Q: The target is a YqcI/YcgG family protein from a Verrucomicrobiota bacterium, possibly just one domain: MGWMKEAKGKQRDNTAIARKFHAFIERSVFPCLGAKAALNMGAYELQCYAELGDSMASTYLASDLHRFINSSLRRRSDFATFGAIFSRPVEMTELEFEQRLWRTLQQLNRIDAEKFDWDPTVGRKPECANFAFSFGGHAFYIVGMHQGSSRLARQFPLPALVFNAHDQFRKLRAEGKWERMKASIRNRDAVLQGEWNPMLDDFGERSEARQYSGRVVEESWSPSFRAAQMGQAGGCPFAP

The starting design is a 70-residue minibinder: GIYELLSDYIDDLDENGDEYLEELKEPANIVGEYVNDKTLKKLIEEAQKATSAEELKKELKKIQDYLKKQ

Here is the predicted structure of the unmutated complex.
């Protein structure tokens, strides 16, 4: 057998993959100091799955992410971050990665909606400026990574989705630390990449959905995603 | 909802046959932990007893039929 386990949509032995991911985050050029801190404090949970966009893999991911949320709430960790790494597909265009990312988020939402409402502090329509993906009643900022990313900071050799809870950003904002951290991350990314990221916006300016996959998208772009609440034709919950 | 996930599982069974029989039992069990409907939980438990892809597919369709009648 030359590959990881194939049986359950989840990897049996992920030690080598976890080591690669930790090394990727710990590189001196990696722009997100919060991710480095979470890794060093052991506040980072990492789980491995077979295929990005597969419903079995997404079902395992949903279970793990729900458990992670429950454990993080108990610990009240400021830097707890969840990383989902997939063994395939290794080679994708940016558009293919984006499609599989949103398919995964849709599959997660189908399970989540059986038990949890959307985080009431964010919108559920991906075209709305206050949108954020919600799971377990909590909003998450998603960082997609893959070998073909146009952003060097996202060029991990395997496809990965990193779930960053909005709660940690709210705490940094309340402590007056957010603008400094945001500027640091963006400047370090610009140094690494050699140019400023054209997709950057603050929450509430444009939907953060535009940033999840890392692909530069057009102004009219909207993902194929619909929260599993019954056909409600409401506007954004937080829009006037 | 889970109706669409079950359709994905059925498609996997159609494509792969018995190769995916055991692989789909744990995901189905996980979905069952999210639901509070006692009838739905029993249907998922009966699906765990399937011994072939055709039998599992039949059980998953019973779950879908129940969901439609809700």
């Amino acid at each position: 057998m030359g590959w990881m386990k194939e049986a359950k949509g989840k990897q049996r032995d992920n030690t080598a993959i976890a080591r690669k991911f930790h090394a990727f985050i710990e590189r001196s050029v990696f722009p997100c100091l919060g991710a480095k801190a979470a890794l060093n404090m052991g506040a980072y949970e990492l789980q491995c799955y077979a295929e990005l966009g597969d419903s079995m893999a997404s079902t395992y991911l949903a279970s793990d992410l729900h458990r992670f949320i429950n454990s993080s709430l108990r610990r009240r960790s400021d830097f707890a971050t969840f990383g989902a790494i997939f063994s395939r597909p290794v080679e994708m265009t940016e558009l293919e990665f984006e499609q599989r990312l949103w398919r995964t988020l849709q599959q997660l939402n189908r399970i989540d909606a059986e038990k949890f409402d959307w985080d009431p502090t964010v919108g559920r329509k991906p075209e709305c400026a206050n949108f954020a993906f919600s799971f377990g009643g909590h909003a998450f900022y998603i960082v997609g990574m893959h070998q073909g990313s146009s952003r060097l900071a996202r060029q991990f050799p395997l496809p990965a989705l990193v779930f960053n809870a909005h709660d940690q950003f709210r705490k940094l904002r309340a402590e007056g630390k957010w603008e400094r951290m945001k500027a640091s991350i963006r400047n370090r990314d610009a140094v690494l990449q050699g140019e400023w990221n054209p997709m950057l916006d603050d929450f509430g300016e444009r939907s953060e959905a535009r940033q999840y996959s890392g692909r530069v998208v057009e102004e009219s772009w909207s993902p194929s995603f619909r929260a599993a609440q019954m056909g409600q034709a409401g506007g954004c919950p937080f829009a006037p | 909802g889970i109706y669409e996930l079950l359709s994905d599982y059925i498609d996997d069974l159609d494509e792969n046959g018995d190769e995916y029989l055991e692989e789909l039992k744990e995901p189905a069990n996980i979905v069952g932990e999210y639901v509070n409907d006692k009838t739905l939980k029993k249907l998922i438990e009966e699906a765990q007893k399937a011994t072939s892809a055709e039998e599992l597919k039949k059980e998953l369709k019973k779950i879908q039929d129940y969901l439609k009648k809700q």

How does it sit?

A: Two binder helices rest on a mostly helical patch. From the first, Ile2, Glu4 and Leu5 cover target Gln107, Arg110, Ile111 and Glu114, while Asp8 and Tyr9 meet target Ser55. From the second, Tyr20, Leu24, Glu26, Pro27 and Ile30 lie along target Met56, Thr59, Tyr60 and Ser63, and Tyr34 reaches target His66, Ile111 and Lys115. All structures are computed, and every effect comes from comparing predicted interfaces, not from measurement.

Q: If Pro27Asn and Tyr34Phe went into the binder, would the complex be more or less stable?

A: Far less stable, by prediction, with no reliable docking. Binder Pro27 lies against target Met56, Thr59 and Tyr60, where polar asparagine may fit poorly, and phenylalanine cannot make Tyr34's hydrogen bond to the target Ala62 backbone. This design cannot separate the two effects. The start remains the baseline, the best design so far.

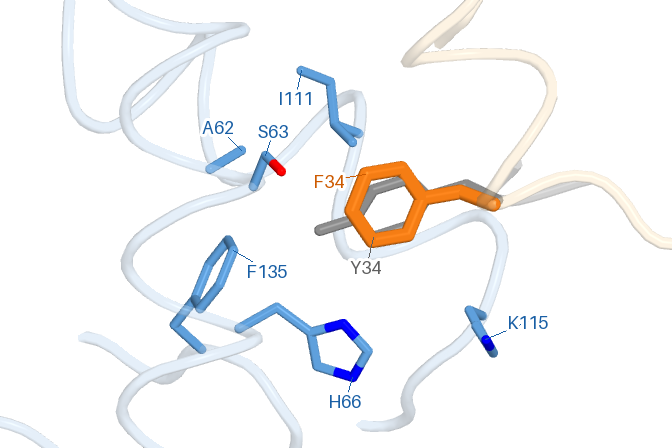
Tyr34Phe laid onto the baseline pose near target Ala62, His66 and Ile111, with the old side chain gray, the new one orange and target residues blue. Here and below, any dashes link polar atoms that lie close in one sampled model; the text follows the consensus of the predictions, so the two can differ.

Q: Is the design with Val31Ile and Glu33Asn worth synthesizing for tighter binding?

A: Likely yes, since predicted binding improves. Both sit in the binder's second helix. Before and after, position 31 only grazes target Thr59 and position 33 only grazes target Lys115, so the contacts do not explain the gain. The pair enters the baseline together.

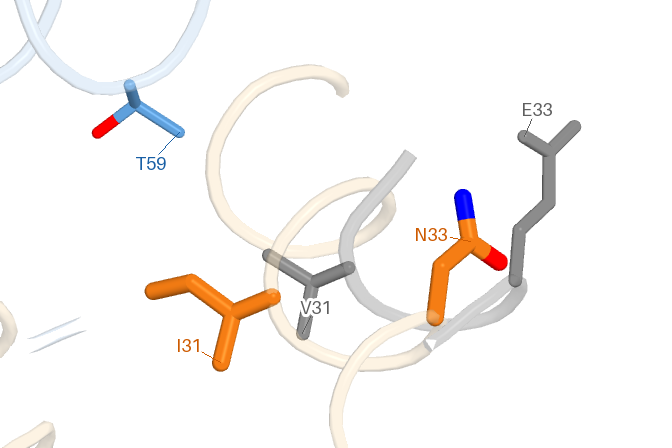
Val31Ile and Glu33Asn with target Thr59.

Q: Does Tyr3His sacrifice binding strength?

A: Yes, predicted strength falls. Neither residue at this first-helix position holds a lasting contact with the target. The design even gains contacts elsewhere, including a salt bridge from binder Glu4 to target Arg110, so the cause is unclear. Tyr3 stays.

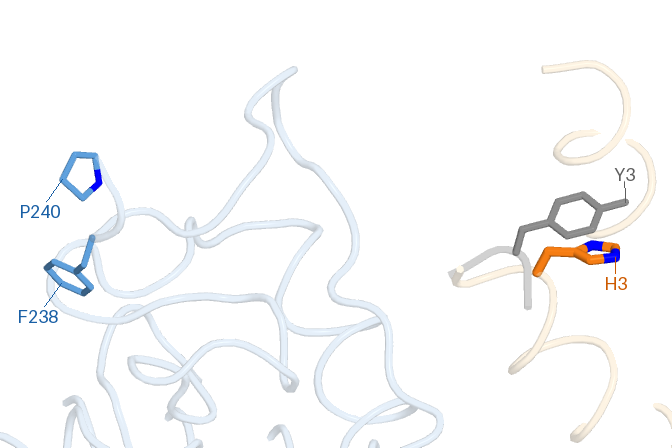
Tyr3His with target Phe238 and Pro240.

Q: Would Tyr34Phe on its own disrupt binding?

A: No, it is predicted to enhance binding. In the baseline, binder Tyr34 hydrogen-bonds to the target Ala62 backbone and leans on Ile111 and Lys115. Phenylalanine gives up that bond but nestles among target Ala62, His66, Ile111, Phe116 and Phe135, and binder Asp12 gains a salt bridge to target Lys8. Losing the hydroxyl probably lets the ring settle into a largely nonpolar pocket. Phe34 joins the baseline. This also casts suspicion on Pro27Asn in the earlier pair, although the background has since changed.

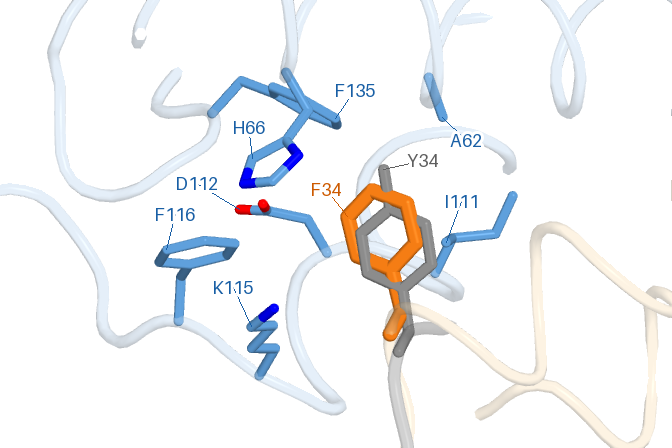
Tyr34Phe with target Ala62, His66, Ile111, Phe116 and Phe135.

Q: With Leu24Ile and Phe34Glu, would the complex be more or less stable?

A: Much less stable in the prediction, which finds no convincing pose. Glutamate would put a charge into the pocket that binder Phe34 fills, and isoleucine changes the shape of binder residue 24 where it meets target Met56. Burying a charge is the likelier problem, but it is not isolated. Neither substitution is kept.

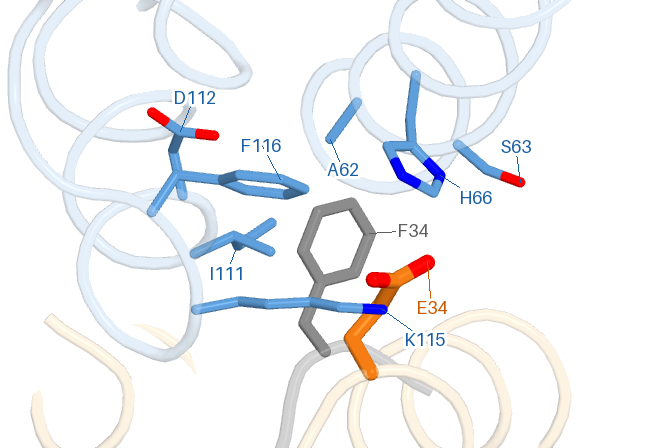
Phe34Glu laid onto the baseline pose near target His66, Ile111 and Phe116.

Q: Is the design with Leu24Asn and Phe34Trp worth making?

A: No, it is expected to bind far worse, and its placement is uncertain. Asparagine replaces binder Leu24's greasy contact with target Met56 with a polar group, while tryptophan may be too bulky for the Phe34 pocket. Either could be responsible, and the baseline stands.

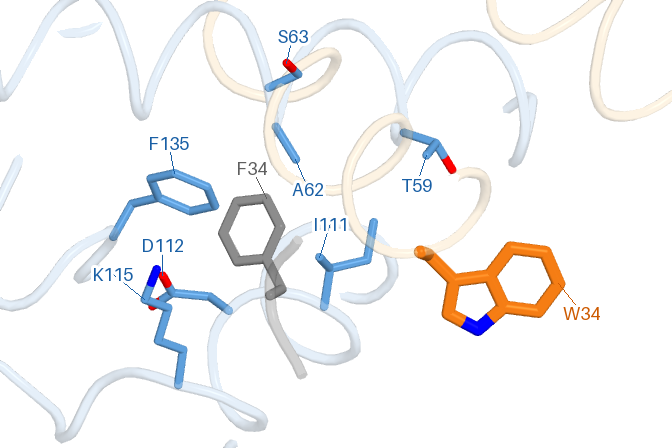
Phe34Trp laid onto the baseline pose near target Ala62, Ile111 and Phe135.

Q: Does Asp8Asn cost binding strength?

A: Yes, the predicted loss is large, and the binder no longer docks convincingly. Asp8, in its first helix, rests on target Ser55 and hydrogen-bonds to it. Asparagine is nearly the same size and can also form hydrogen bonds, so the negative charge may be what matters. Asp8 is retained.

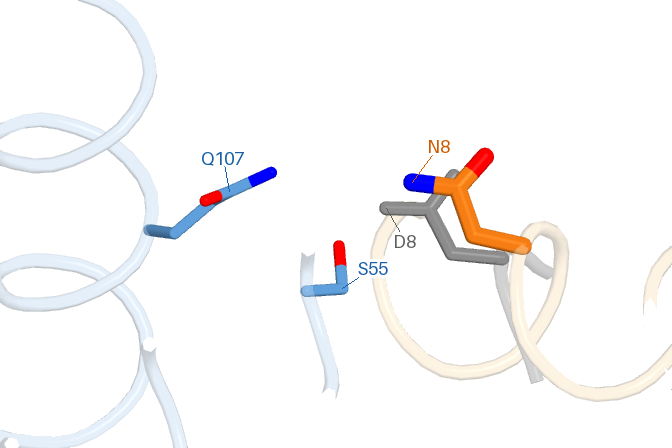
Asp8Asn laid onto the baseline pose near target Ser55 and Gln107.

Q: Would Ile31Lys with Val35Thr disrupt binding?

A: Yes, severely, according to the prediction, which yields no dependable pose. Binder Ile31 only brushes target Thr59, and Val35, in the loop after the second helix, only brushes target Glu114. Such light contacts explain little. Both substitutions replace nonpolar side chains with polar ones, which might unsettle the interface edge or the binder's own core. Both are discarded.

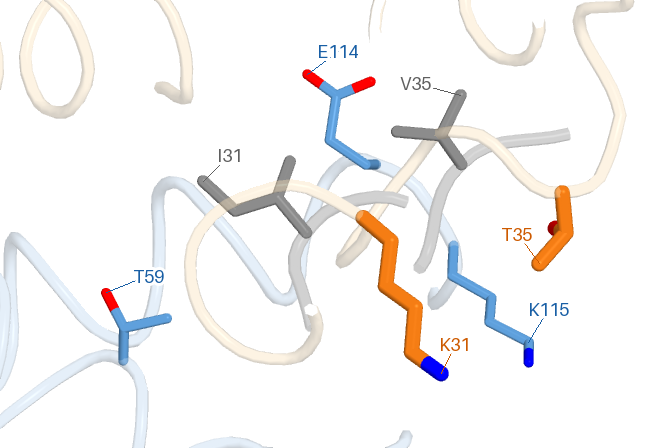
Ile31Lys and Val35Thr laid onto the baseline pose near target Thr59, Glu114 and Lys115.

Q: If Glu4Lys and Asp8Gly went in, how would the complex's stability change?

A: It is predicted to drop sharply, leaving no trustworthy arrangement. Binder Glu4 lies against target Arg110, which lysine would probably repel. Glycine removes binder Asp8's hydrogen bond to target Ser55 and tends to loosen helices. The result fits a preference for acids here, without showing each substitution's share. The baseline is unchanged.

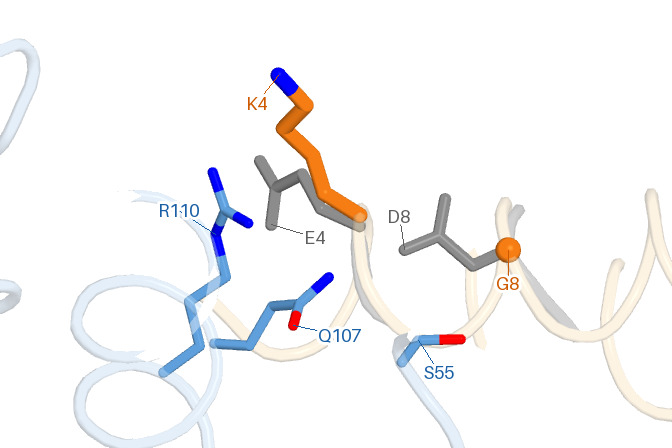
Glu4Lys and Asp8Gly with target Ser55, Gln107 and Arg110.

Q: Is Ile2Arg worth synthesizing if I want tighter binding?

A: No, predicted binding is far worse, with no clear docking position. Binder Ile2 rests against target Glu114 at the start of the first helix. Arginine could in principle pair with that glutamate, but it also brings positive charge toward target Arg110 and gives up compact nonpolar packing, which may matter more. Ile2 stays.

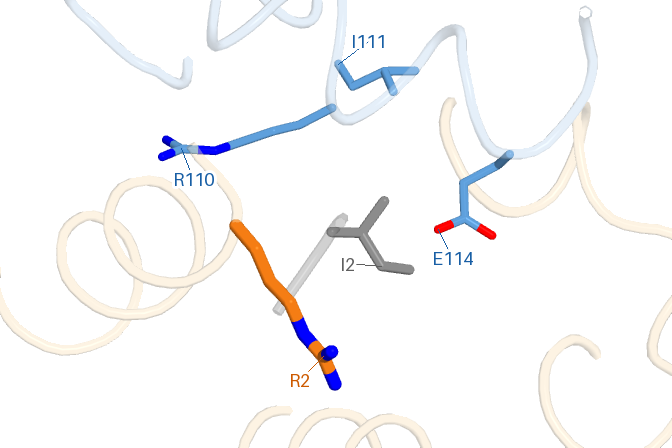
Ile2Arg laid onto the baseline pose near target Arg110, Ile111 and Glu114.

Q: Does Phe34Met sacrifice strength?

A: Yes, a great deal of predicted strength. Methionine still reaches target Ala62, His66 and Ile111, but loses the contacts with target Phe116 and Phe135. Being nonpolar is apparently not enough, and the pocket seems to prefer a flat aromatic ring. The binder keeps Phe34.

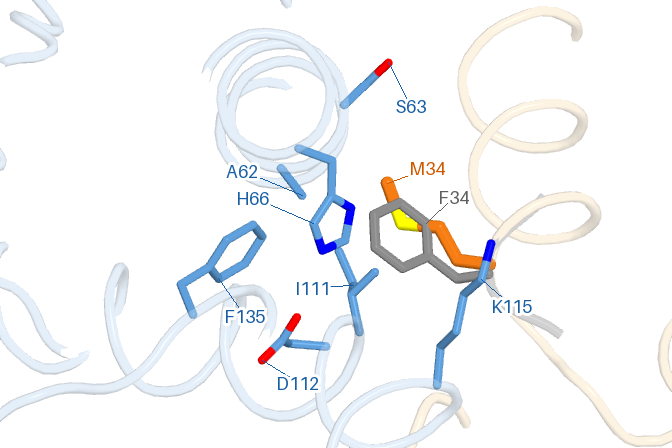
Phe34Met with target Ala62, His66, Ile111 and Phe135.

Q: Would Val35Tyr disrupt binding?

A: No, modelled binding strengthens. Where binder Val35 hardly reaches target Glu114, tyrosine lies against Glu114 and Lys115 and hydrogen-bonds to the backbone of target Ile111. Its length and polar tip probably suit this rim of the site. Binder Ile31 now presses on target Thr59 and Ile111, and Phe34 gains a backbone hydrogen bond with target Lys115. The gain comes despite binder Leu5 leaving target Gln107 and Arg110, and Asp12 losing its salt bridge. This becomes the baseline.

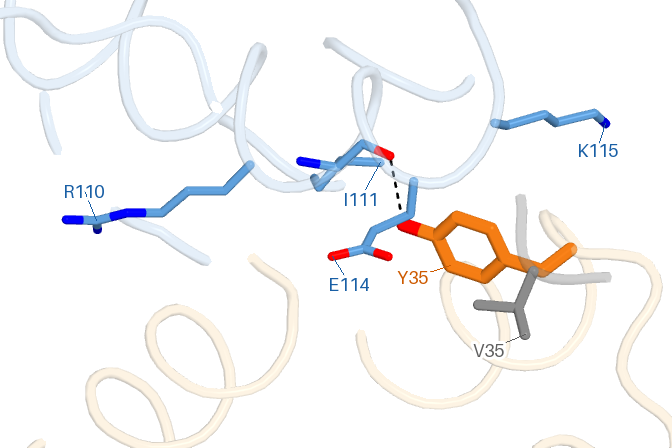
Val35Tyr with target Arg110, Ile111, Glu114 and Lys115.

Q: Would Asp12Ser and Glu19Lys make the complex more or less stable?

A: Far less stable, as computed, and no pose is well supported. Binder Asp12 sits near target Asp54, so serine might have relieved repulsion, while binder Glu19 has no persistent target contact. These contacts do not account for the loss. Both substitutions make the binder more positive, which may contribute. Neither is carried forward.

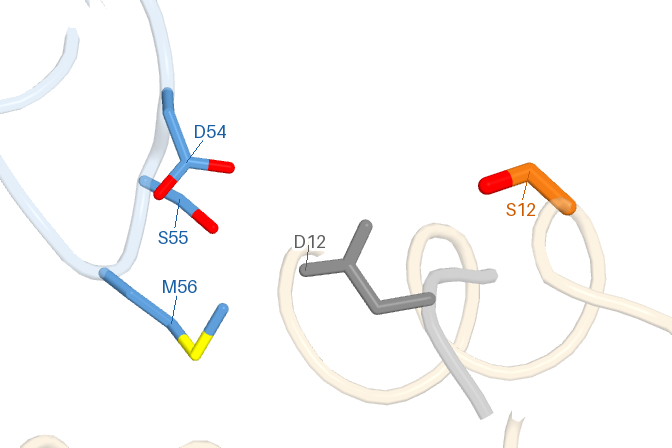
Asp12Ser laid onto the baseline pose near target Asp54, Ser55 and Met56.

Q: Is the design with Tyr9Phe and Pro27Ala worth making?

A: No, it probably binds worse, going by the prediction. Binder Phe9 still meets target Ser55 and adds Met56, but loses Tyr9's hydrogen bond to Thr59. Binder Ala27 keeps only Thr59 from proline's footprint on target Met56, Thr59 and Tyr60. Binder Ile2, Tyr20 and Ile31 also lose packing, and new contacts, including salt bridges to target Lys8 and Arg12, evidently do not compensate. Either substitution could be at fault, and the baseline holds.

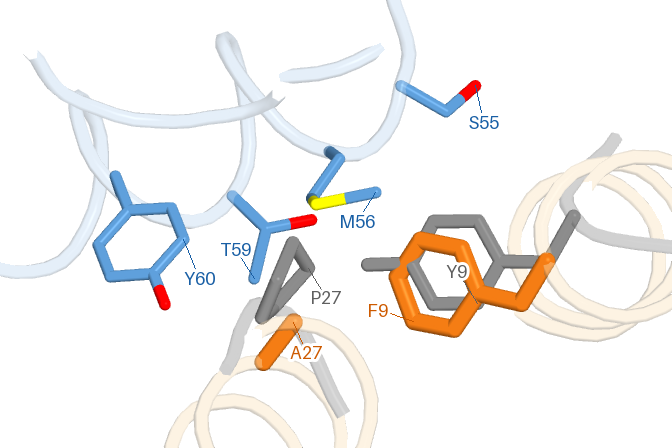
Pro27Ala and Tyr9Phe with target Ser55, Met56, Thr59 and Tyr60.

Q: Does Tyr9Phe with Leu24His sacrifice binding strength?

A: Yes, the predicted sacrifice is large. Binder Phe9 again lacks the hydrogen bond to target Thr59. Binder His24 still touches target Met56, but is more polar than leucine and may suit it less. Binder Ile2, Tyr20 and Ile31 again lose contacts. The shared loss of the hydroxyl is suggestive, though Tyr9Phe never appears alone. Both substitutions are dropped.

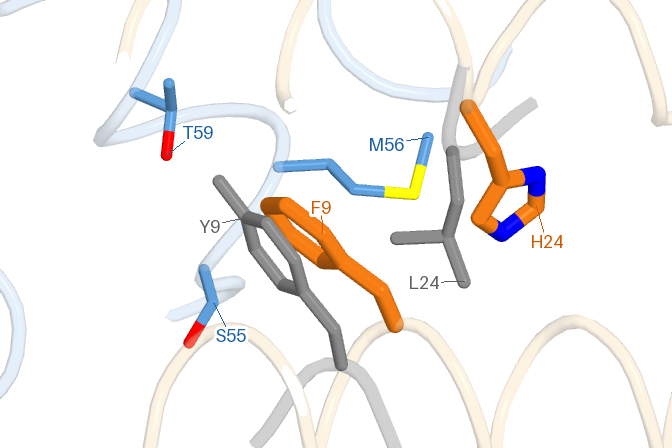
Tyr9Phe and Leu24His with target Ser55, Met56 and Thr59.

Q: Which design is best overall?

A: The one carrying Val31Ile, Glu33Asn, Tyr34Phe and Val35Tyr. Its predicted binding is far better than the start's, and its interface is modelled with confidence. Its sequence is: GIYELLSDYIDDLDENGDEYLEELKEPANIIGNFYNDKTLKKLIEEAQKATSAEELKKELKKIQDYLKKQ

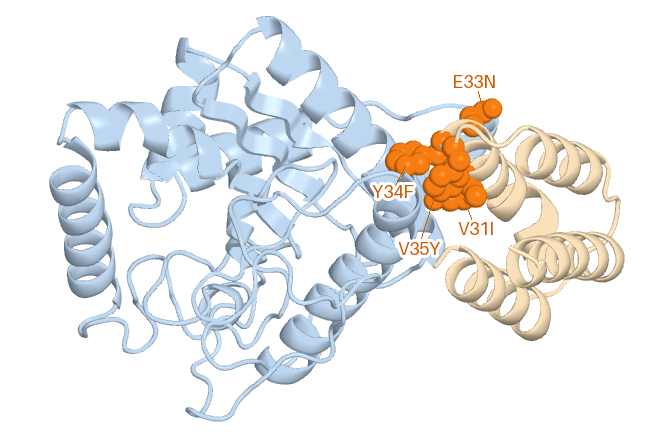
The final complex, with the target pale blue, the binder pale orange and side chains that differ from the start as orange spheres.

Q: What does this target want from a binder?

A: The predictions favor phenylalanine at binder position 34, in the pocket by target His66, Ile111 and Phe116, and tyrosine at 35, along target Glu114 and Lys115. Tyrosine at 34 does less well, and methionine far less well. In the first helix they favor Ile2 against target Glu114, Tyr3 for unclear reasons, and Asp8, which in the final model meets target Ser55 and forms a salt bridge with Arg110.

Support for the rest comes only from paired substitutions. It points to nonpolar Leu24, Pro27 and Ile31 along target Met56, Thr59 and Tyr60, Tyr9 for its hydrogen bond to Thr59, and acidic Glu4 beside Arg110. The predictions argue for avoiding positive charge near target Arg110 or loss of the acid at 8 and, more tentatively, polar side chains on the Met56 patch and charged or oversized ones in the Phe34 pocket.